Client: The target is a carrier domain-containing protein from a Flavobacteriales bacterium, possibly just one domain of it. The binder is a nanobody, numbered sequentially along its chain.

Target: MGIHSNKILIQTEIMTKEDFFNQVEELLELEGELETNADTSIEDILEIDSLGHITLISLIKDSFGVEIKAEDFSQFDTLEDIVSKIGEANFA

Starting nanobody: QVQLQESGGGLVQAGGSLRLSCAASGITFSDNNMAWYRQTPGKQRERIAIIYTNGKAYYVDSVKGRFTISRDDAKNTMYLQMNSLIPEDTAVYYCNLIYVLGGDPGDFWGRGTQVTVSS

Here is the predicted structure of the unmutated complex.
């Protein structure tokens, strides 16, 4: 297994929605499989990575200090629904 | 009822320092992200610093390197250490809860505390 080393910008600014979508794409390895933006289907993400909800919960807590429960994922249709659950005030 | 009270403002000469405090009652800080805002006459209120529950903190460019936000969840208090003050930092400073379990973030503001930096 090759680990692609990249120079992730150390975030010194509040994360934007686009920063969040880019992190989702990178961590769940969606590039080439699924366009990752506000309209991206949560169901489609989970078809690619069936444990993707665990990764998303961890990313959100690490990035915003916001706790999302696994049970909440039944409420989400798209990534924008997750952004709304996080709360827009937590983004740049 | 949630109440936020800022303190520590005042008049200071350019190059000086101040430490602002925000005390909360009616809510638990450890469950919430928090921010400092400031407002000058004729301008919209500006978020200048945010601190998340995980301890990560972020700043706008105009204060980065000079201001430090911190939290003491055991005391239900947030702080803003303001160093190397300049006249452009003159404003009313407000604390705000960004994320509130069971409530709307940012719905209520305290009275604010005036910071005046003389040249």
């Amino acid at each position: 297994m090759g680990i692609h080393s990249n120079k992730i910008l150390i975030q010194t600014e509040i994360m934007t929605k686009e920063d969040f979508f880019n992190q989702v794409e990178e961590l769940l390895e969606l590039e080439g499989e699924l366009e990752t933006n506000a309209d991206t289907s949560i169901e489609d993400i989970l078809e690619i990575d069936s444990l993707g909800h665990i990764t998303l919960i961890s990313l959100i807590k690490d990035s915003f200090g916001v706790e999302i429960k696994a049970e909440d994922f039944s409420q989400f249709d798209t990534l924008e629904d997750i952004v709304s659950k996080i709360g827009e005030a937590n983004f740049a | 009822q949630v109440q936020l009270q800022e303190s520590g403002g005042g008049l200071v000469q350019a190059g000086g320092s101040l430490r602002l405090s925000c005390a909360a009652s009616g809510i638990t800080f450890s469950d919430n992200n928090m921010a400092w805002y400031r407002q000058t006459p004729g301008k919209q209120r500006e978020r200048i610093a945010i601190i998340y529950t995980n301890g990560k903190a972020y700043y706008v460019d105009s204060v980065k390197g000079r201001f430090t936000i911190s939290r003491d969840d055991a005391k239900n208090t947030m702080y803003l250490q303001m160093n190397s003050l300049i006249p452009e930092d003159t404003a009313v400073y407000y604390c705000n809860l960004i994320y509130v379990l069971g409530g709307d973030p940012g719905d209520f503001w305290g009275r604010g505390t005036q910071v005046t930096v003389s040249s």

Where is the site?

Consultant: It spans the target's Q11–I14 loop, the K61–E67 stretch, Q75, and the C-terminal region from S84 onward. All structures and binding changes here are computed, and none is confirmed by measurement.

Client: Each trial builds on the best design so far, the parent. What does V100T do in CDR3?

Consultant: Computed binding goes up, making this the parent. Valine has no steady target contact, while threonine brushes the target's V66, K85, I86 and N90. Binder P105 gains packing on G87, but I98 loses N90 and Y99 loses V66. The benefit may come from the loop resettling.

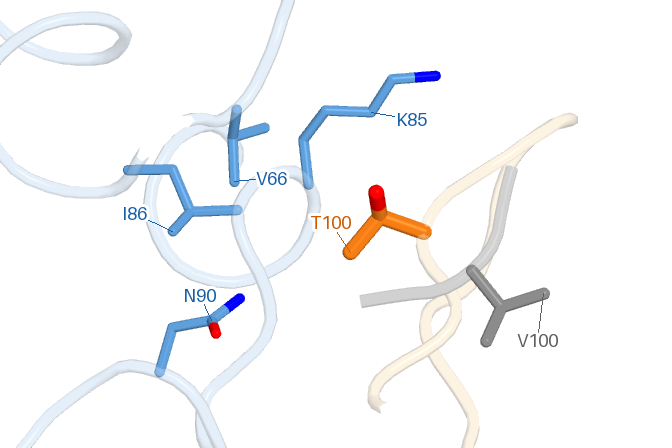
V100T near target V66, K85, I86 and N90, with the old binder overlaid on the new pose, the old side chain gray, the new one orange and target residues blue. Throughout, dashed lines are the polar contacts of just the one model drawn; the text counts only contacts that most of the models share.

Client: And F29I+Y58F+P105N?

Consultant: This is expected to be a stronger binder, and all three substitutions carry forward. In CDR3, N105 replaces proline's packing on target S84 and G87 with a hydrogen bond to the S84 backbone. In CDR2, F58 lies against target T12, E13 and I14 as tyrosine does. CDR1 position 29 has no steady contact either way. The new bond may help, but nothing isolates it.

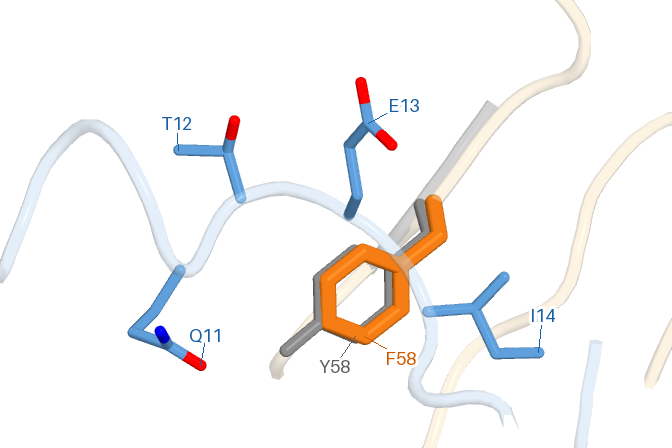
Y58F beside target Q11, T12, E13 and I14.

Client: What about T53Y+F58K+Y99A+L101S?

Consultant: It is far inferior by the score, with no reliable pose. The parent's T53 bonds to the target's G65 backbone and F58 covers T12–I14, while Y99 and L101 lack steady contacts. That makes the CDR2 substitutions the likelier culprits.

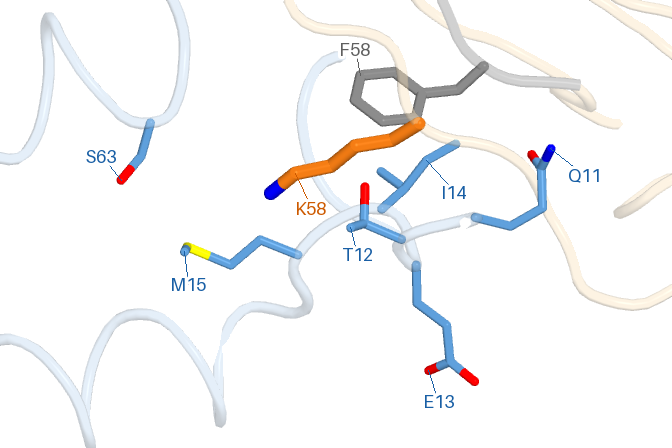
F58K with target Q11–M15 and S63.

Client: I50R alone, in CDR2?

Consultant: Computed binding drops sharply. Arginine keeps isoleucine's contact with target I14 and adds a bond to the N90 backbone. However, binder Y52 loses its own bond there, and framework R47 loses those to the A89 and F91 backbone. The long, charged side chain seems to displace its neighbours.

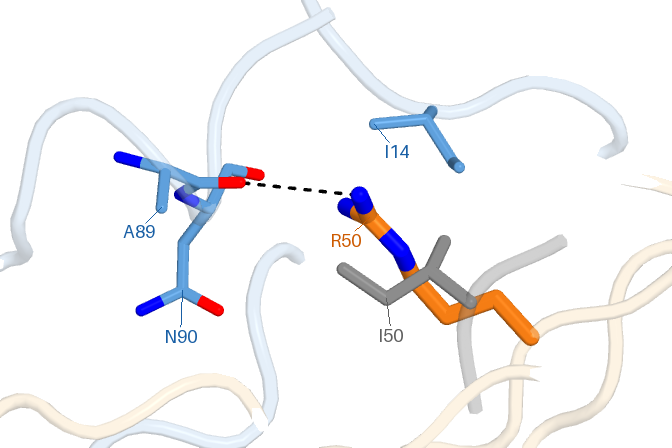
I50R among target I14, A89 and N90.

Client: How does A57T+G103L+G106E+D107E fare?

Consultant: It is superior by the score and becomes the parent. Positions 57 and 106 still make no steady contact. In CDR3, L103 grazes target Q75 as well as K85, and E107 just reaches A89. Binder T100 and G102 gain backbone hydrogen bonds to K85, suggesting a better-seated loop, though no single substitution can be credited.

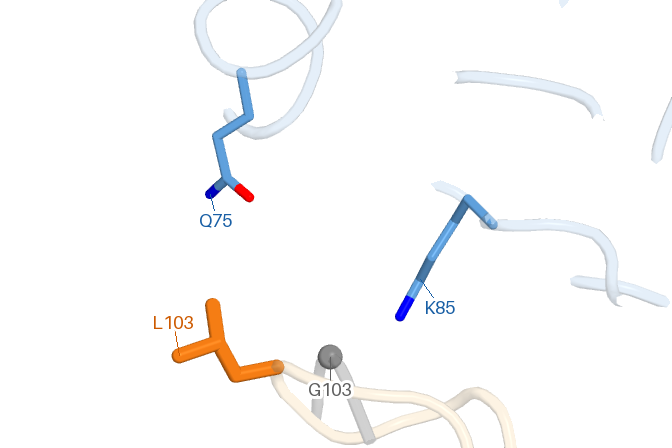
G103L near target Q75 and K85.

Client: And N54D in CDR2?

Consultant: Expect a much weaker binder, with no dependable pose. Asparagine bonds to the backbone of target K61 and D62. Aspartate cannot donate hydrogen bonds to backbone carbonyls and brings negative charge near D62, which probably explains the loss.

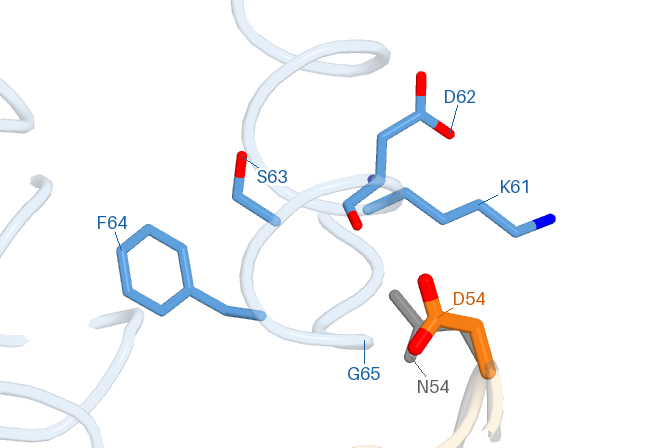
N54D beside target K61–G65.

Client: What happens with G102S?

Consultant: Computed binding goes down. Glycine's backbone bond to target K85 gives way to a faint touch, and binder D61 sits near the like-charged target E13. Glycine's flexibility may suit this part of CDR3.

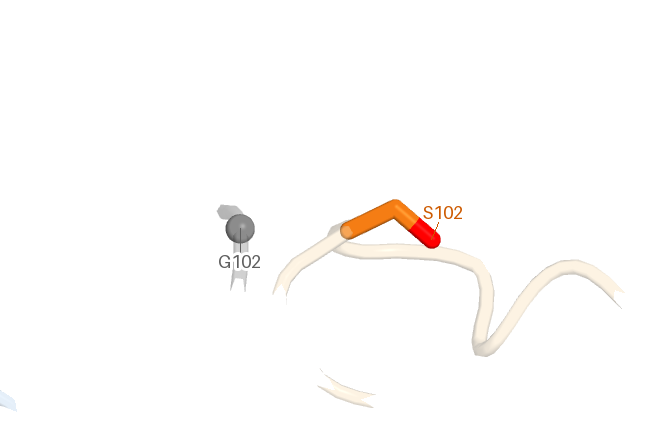
G102S, with no target residue close enough to be drawn.

Client: And G102D+N105Q+E107I?

Consultant: By the score, it is far inferior. D102 keeps the backbone bond to target K85, so that bond does not require glycine, but binder T100 loses its own. The longer Q105 bonds to the I86 backbone instead of S84 and K85, while I107 still only grazes A89. A shifted bonding pattern may be the cost.

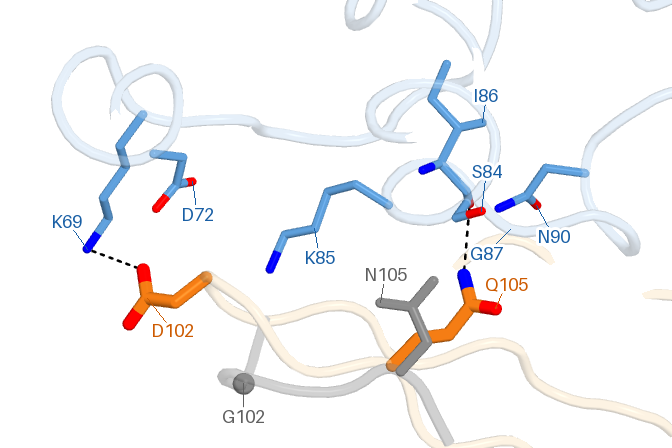
N105Q+G102D with target K69, D72, S84–G87 and N90.

Client: F58Y+T100V+L103G+N105P restores several starting residues. What follows?

Consultant: A large fall in computed binding. V100 rests on target V66 instead of bonding to K85, and P105 trades backbone bonds for packing on S84, K85 and G87. Y58 lacks phenylalanine's contact with Q11. G103 gains a backbone bond to K85, apparently too little to compensate.

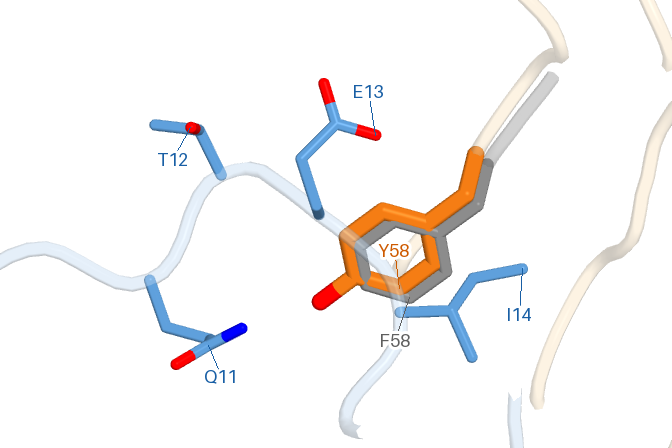
F58Y against target Q11–I14.

Client: What about Y52H in CDR2?

Consultant: The variant is expected to be a far weaker binder. Tyrosine packs against target I14, S63 and F64 and bonds to the N90 backbone. Histidine keeps most of this, swapping the S63 packing for a bond to its backbone, while binder N54 loses its bond to K61. The smaller, more polar ring may fill this spot less well, though the contacts only partly explain so large a loss.

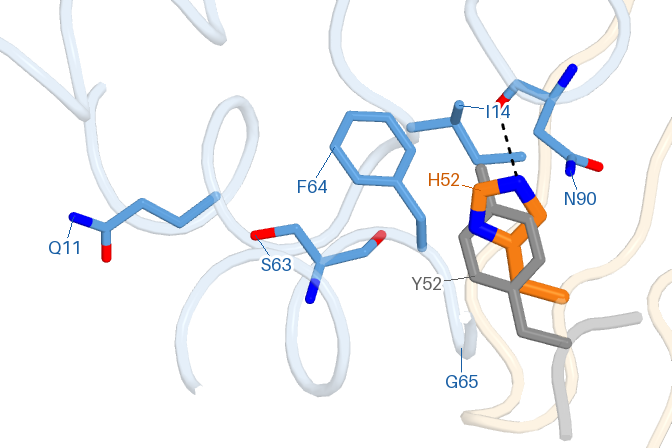
Y52H among target Q11, I14, S63–G65 and N90.

Client: And Y52H+F58L+I98V+L103F?

Consultant: It is far inferior by the score, and its placement is uncertain. Y52H is already costly alone. The others shrink F58, which covers target Q11–I14, shorten CDR3's I98, which sits on A89 and N90, and enlarge the peripheral L103. Their individual effects are unknown.

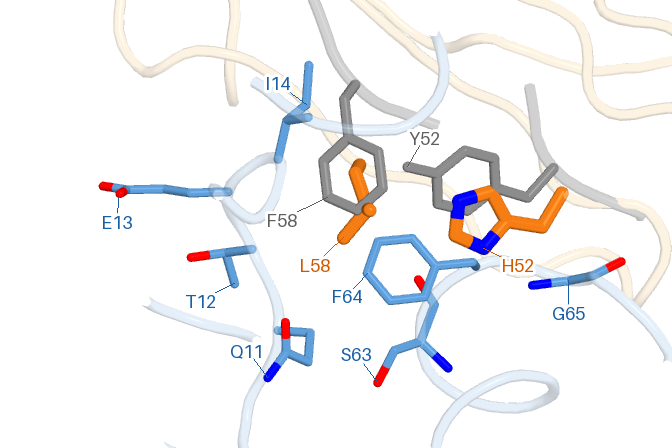
Y52H+F58L with target Q11–I14 and S63–G65.

Client: How about N33M+I50V+T53N?

Consultant: Computed binding plunges, and no convincing pose emerges. In CDR1, the parent's N33 bonds to target N90 and the F64 backbone, which methionine is poorly equipped to do. T53's bond to G65 is also at risk, whereas I50 makes only light contacts in this parent.

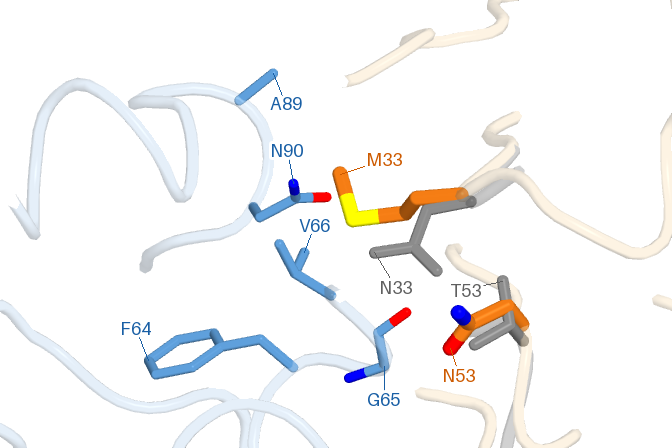
N33M+T53N overlaid on the parent's pose, near target F64–V66, A89 and N90.

Client: And N33S+I50M+I98F+N105D?

Consultant: This should be a much weaker binder. The shorter S33 keeps target N90 but misses F64. D105 no longer bonds to S84 or K85, and binder T100 also loses K85. M50 packs against I14 and N90, and F98 against G87 and A89. That packing seemingly cannot replace the hydrogen bonds.

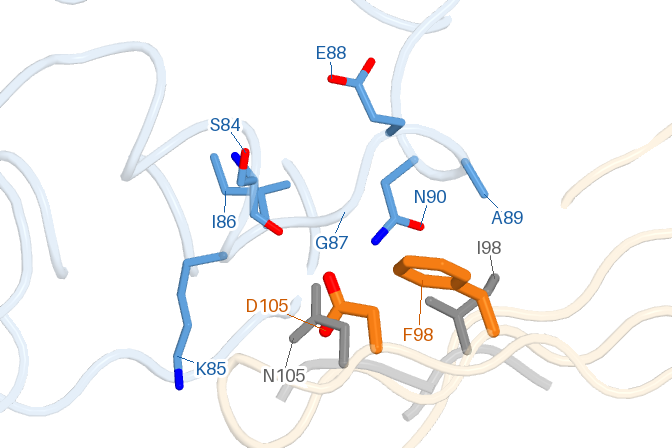
N105D+I98F along target S84–N90.

Client: What does Y52E+F58M+I98L give?

Consultant: A design far inferior by the score, without a trustworthy pose. Both CDR2 rings that lean on target I14 disappear, and glutamate brings charge to a spot beside F64, a probable mismatch. The effect of I98L cannot be separated.

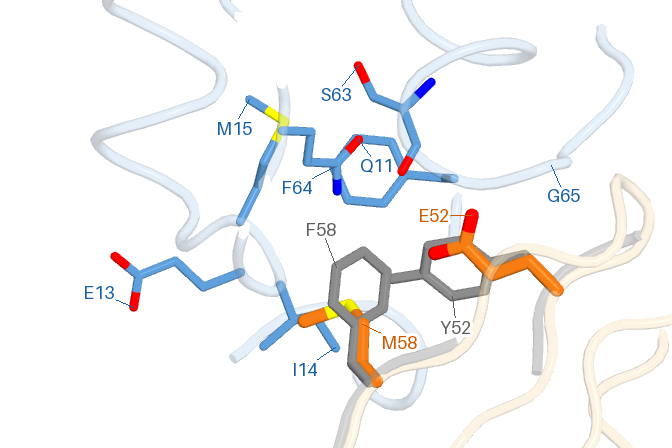
Y52E+F58M overlaid on the parent's pose, near target Q11, E13–M15 and S63–G65.

Client: And N33L+Y52G+I98W+G102L?

Consultant: Computed binding goes down steeply, leaving the pose unresolved. Leucine lacks N33's bonding amide, glycine removes Y52's ring, and tryptophan may crowd target A89 and N90. Any of these, or the added bulk at 102, could contribute.

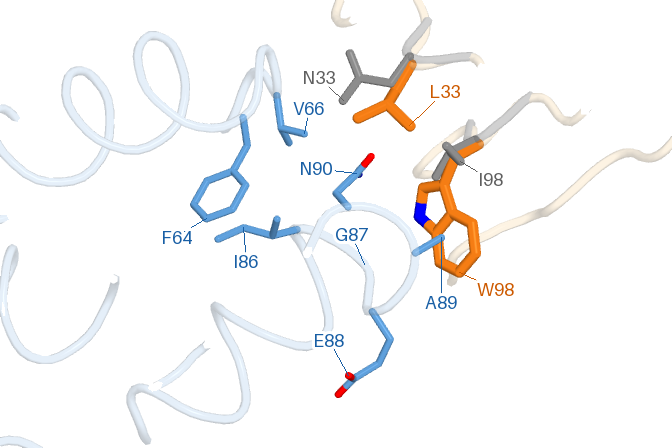
N33L+I98W overlaid on the parent's pose, near target F64, V66 and I86–N90.

Client: What about N54Y+G102R+N105K?

Consultant: It is expected to be a far weaker binder, again with no credible pose. Both substituted asparagines bond to target backbone in the parent, and larger residues may not fit that geometry. The new positive charges could also repel target K85.

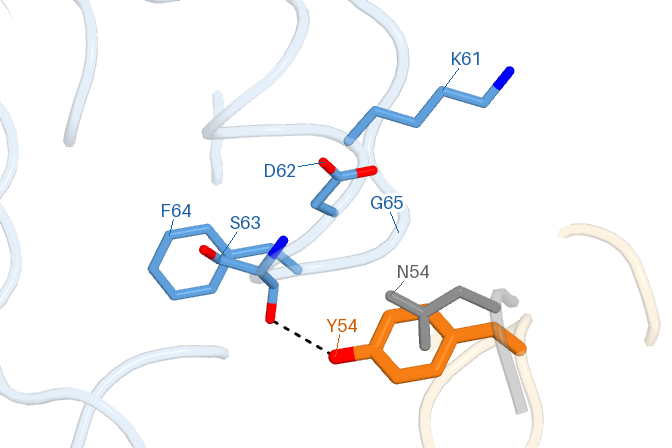
N54Y beside target K61–G65.

Client: Which design is best overall?

Consultant: The parent from trial 5, carrying F29I+A57T+Y58F+V100T+G103L+P105N+G106E+D107E. Its modelled interface is confident, and it is expected to be a much stronger binder than the start.

Final nanobody: QVQLQESGGGLVQAGGSLRLSCAASGITISDNNMAWYRQTPGKQRERIAIIYTNGKTFYVDSVKGRFTISRDDAKNTMYLQMNSLIPEDTAVYYCNLIYTLGLDNEEFWGRGTQVTVSS

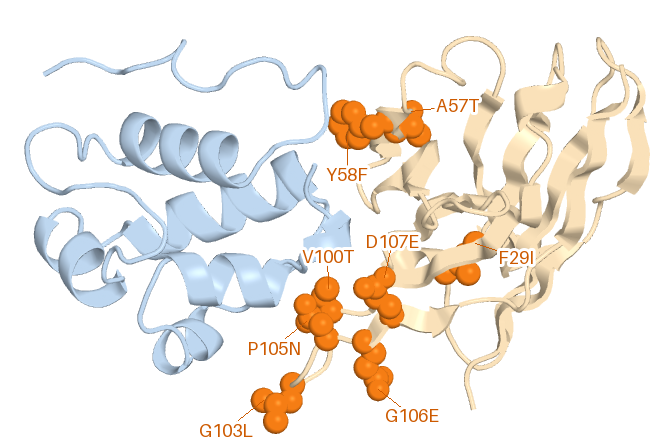
The final complex, with the target pale blue, the binder pale orange and side chains differing from the start as orange spheres.

Client: So what does this target want?

Consultant: The predictions favor compact polar side chains that meet its backbone: binder N33 at F64, T53 at G65, N54 at K61 and D62, and N105 at S84 and K85. They favor aromatic Y52 and F58 around target I14, with I98 against A89 and N90. In CDR3, threonine at 100 and glycine at 102 are preferred, both bonding to K85 through backbone. Binder R47's bonds to the target's C-terminal backbone and K56's salt bridge to D62 are also present, though never varied.

The single substitutions argue against arginine at 50, histidine at 52, aspartate at 54 and serine at 102. Preferences at 33, 53, 58, 98 and 105 rest on combined substitutions and are less certain. In general, the predictions discourage adding bulk or charge where it disturbs the backbone hydrogen bonds.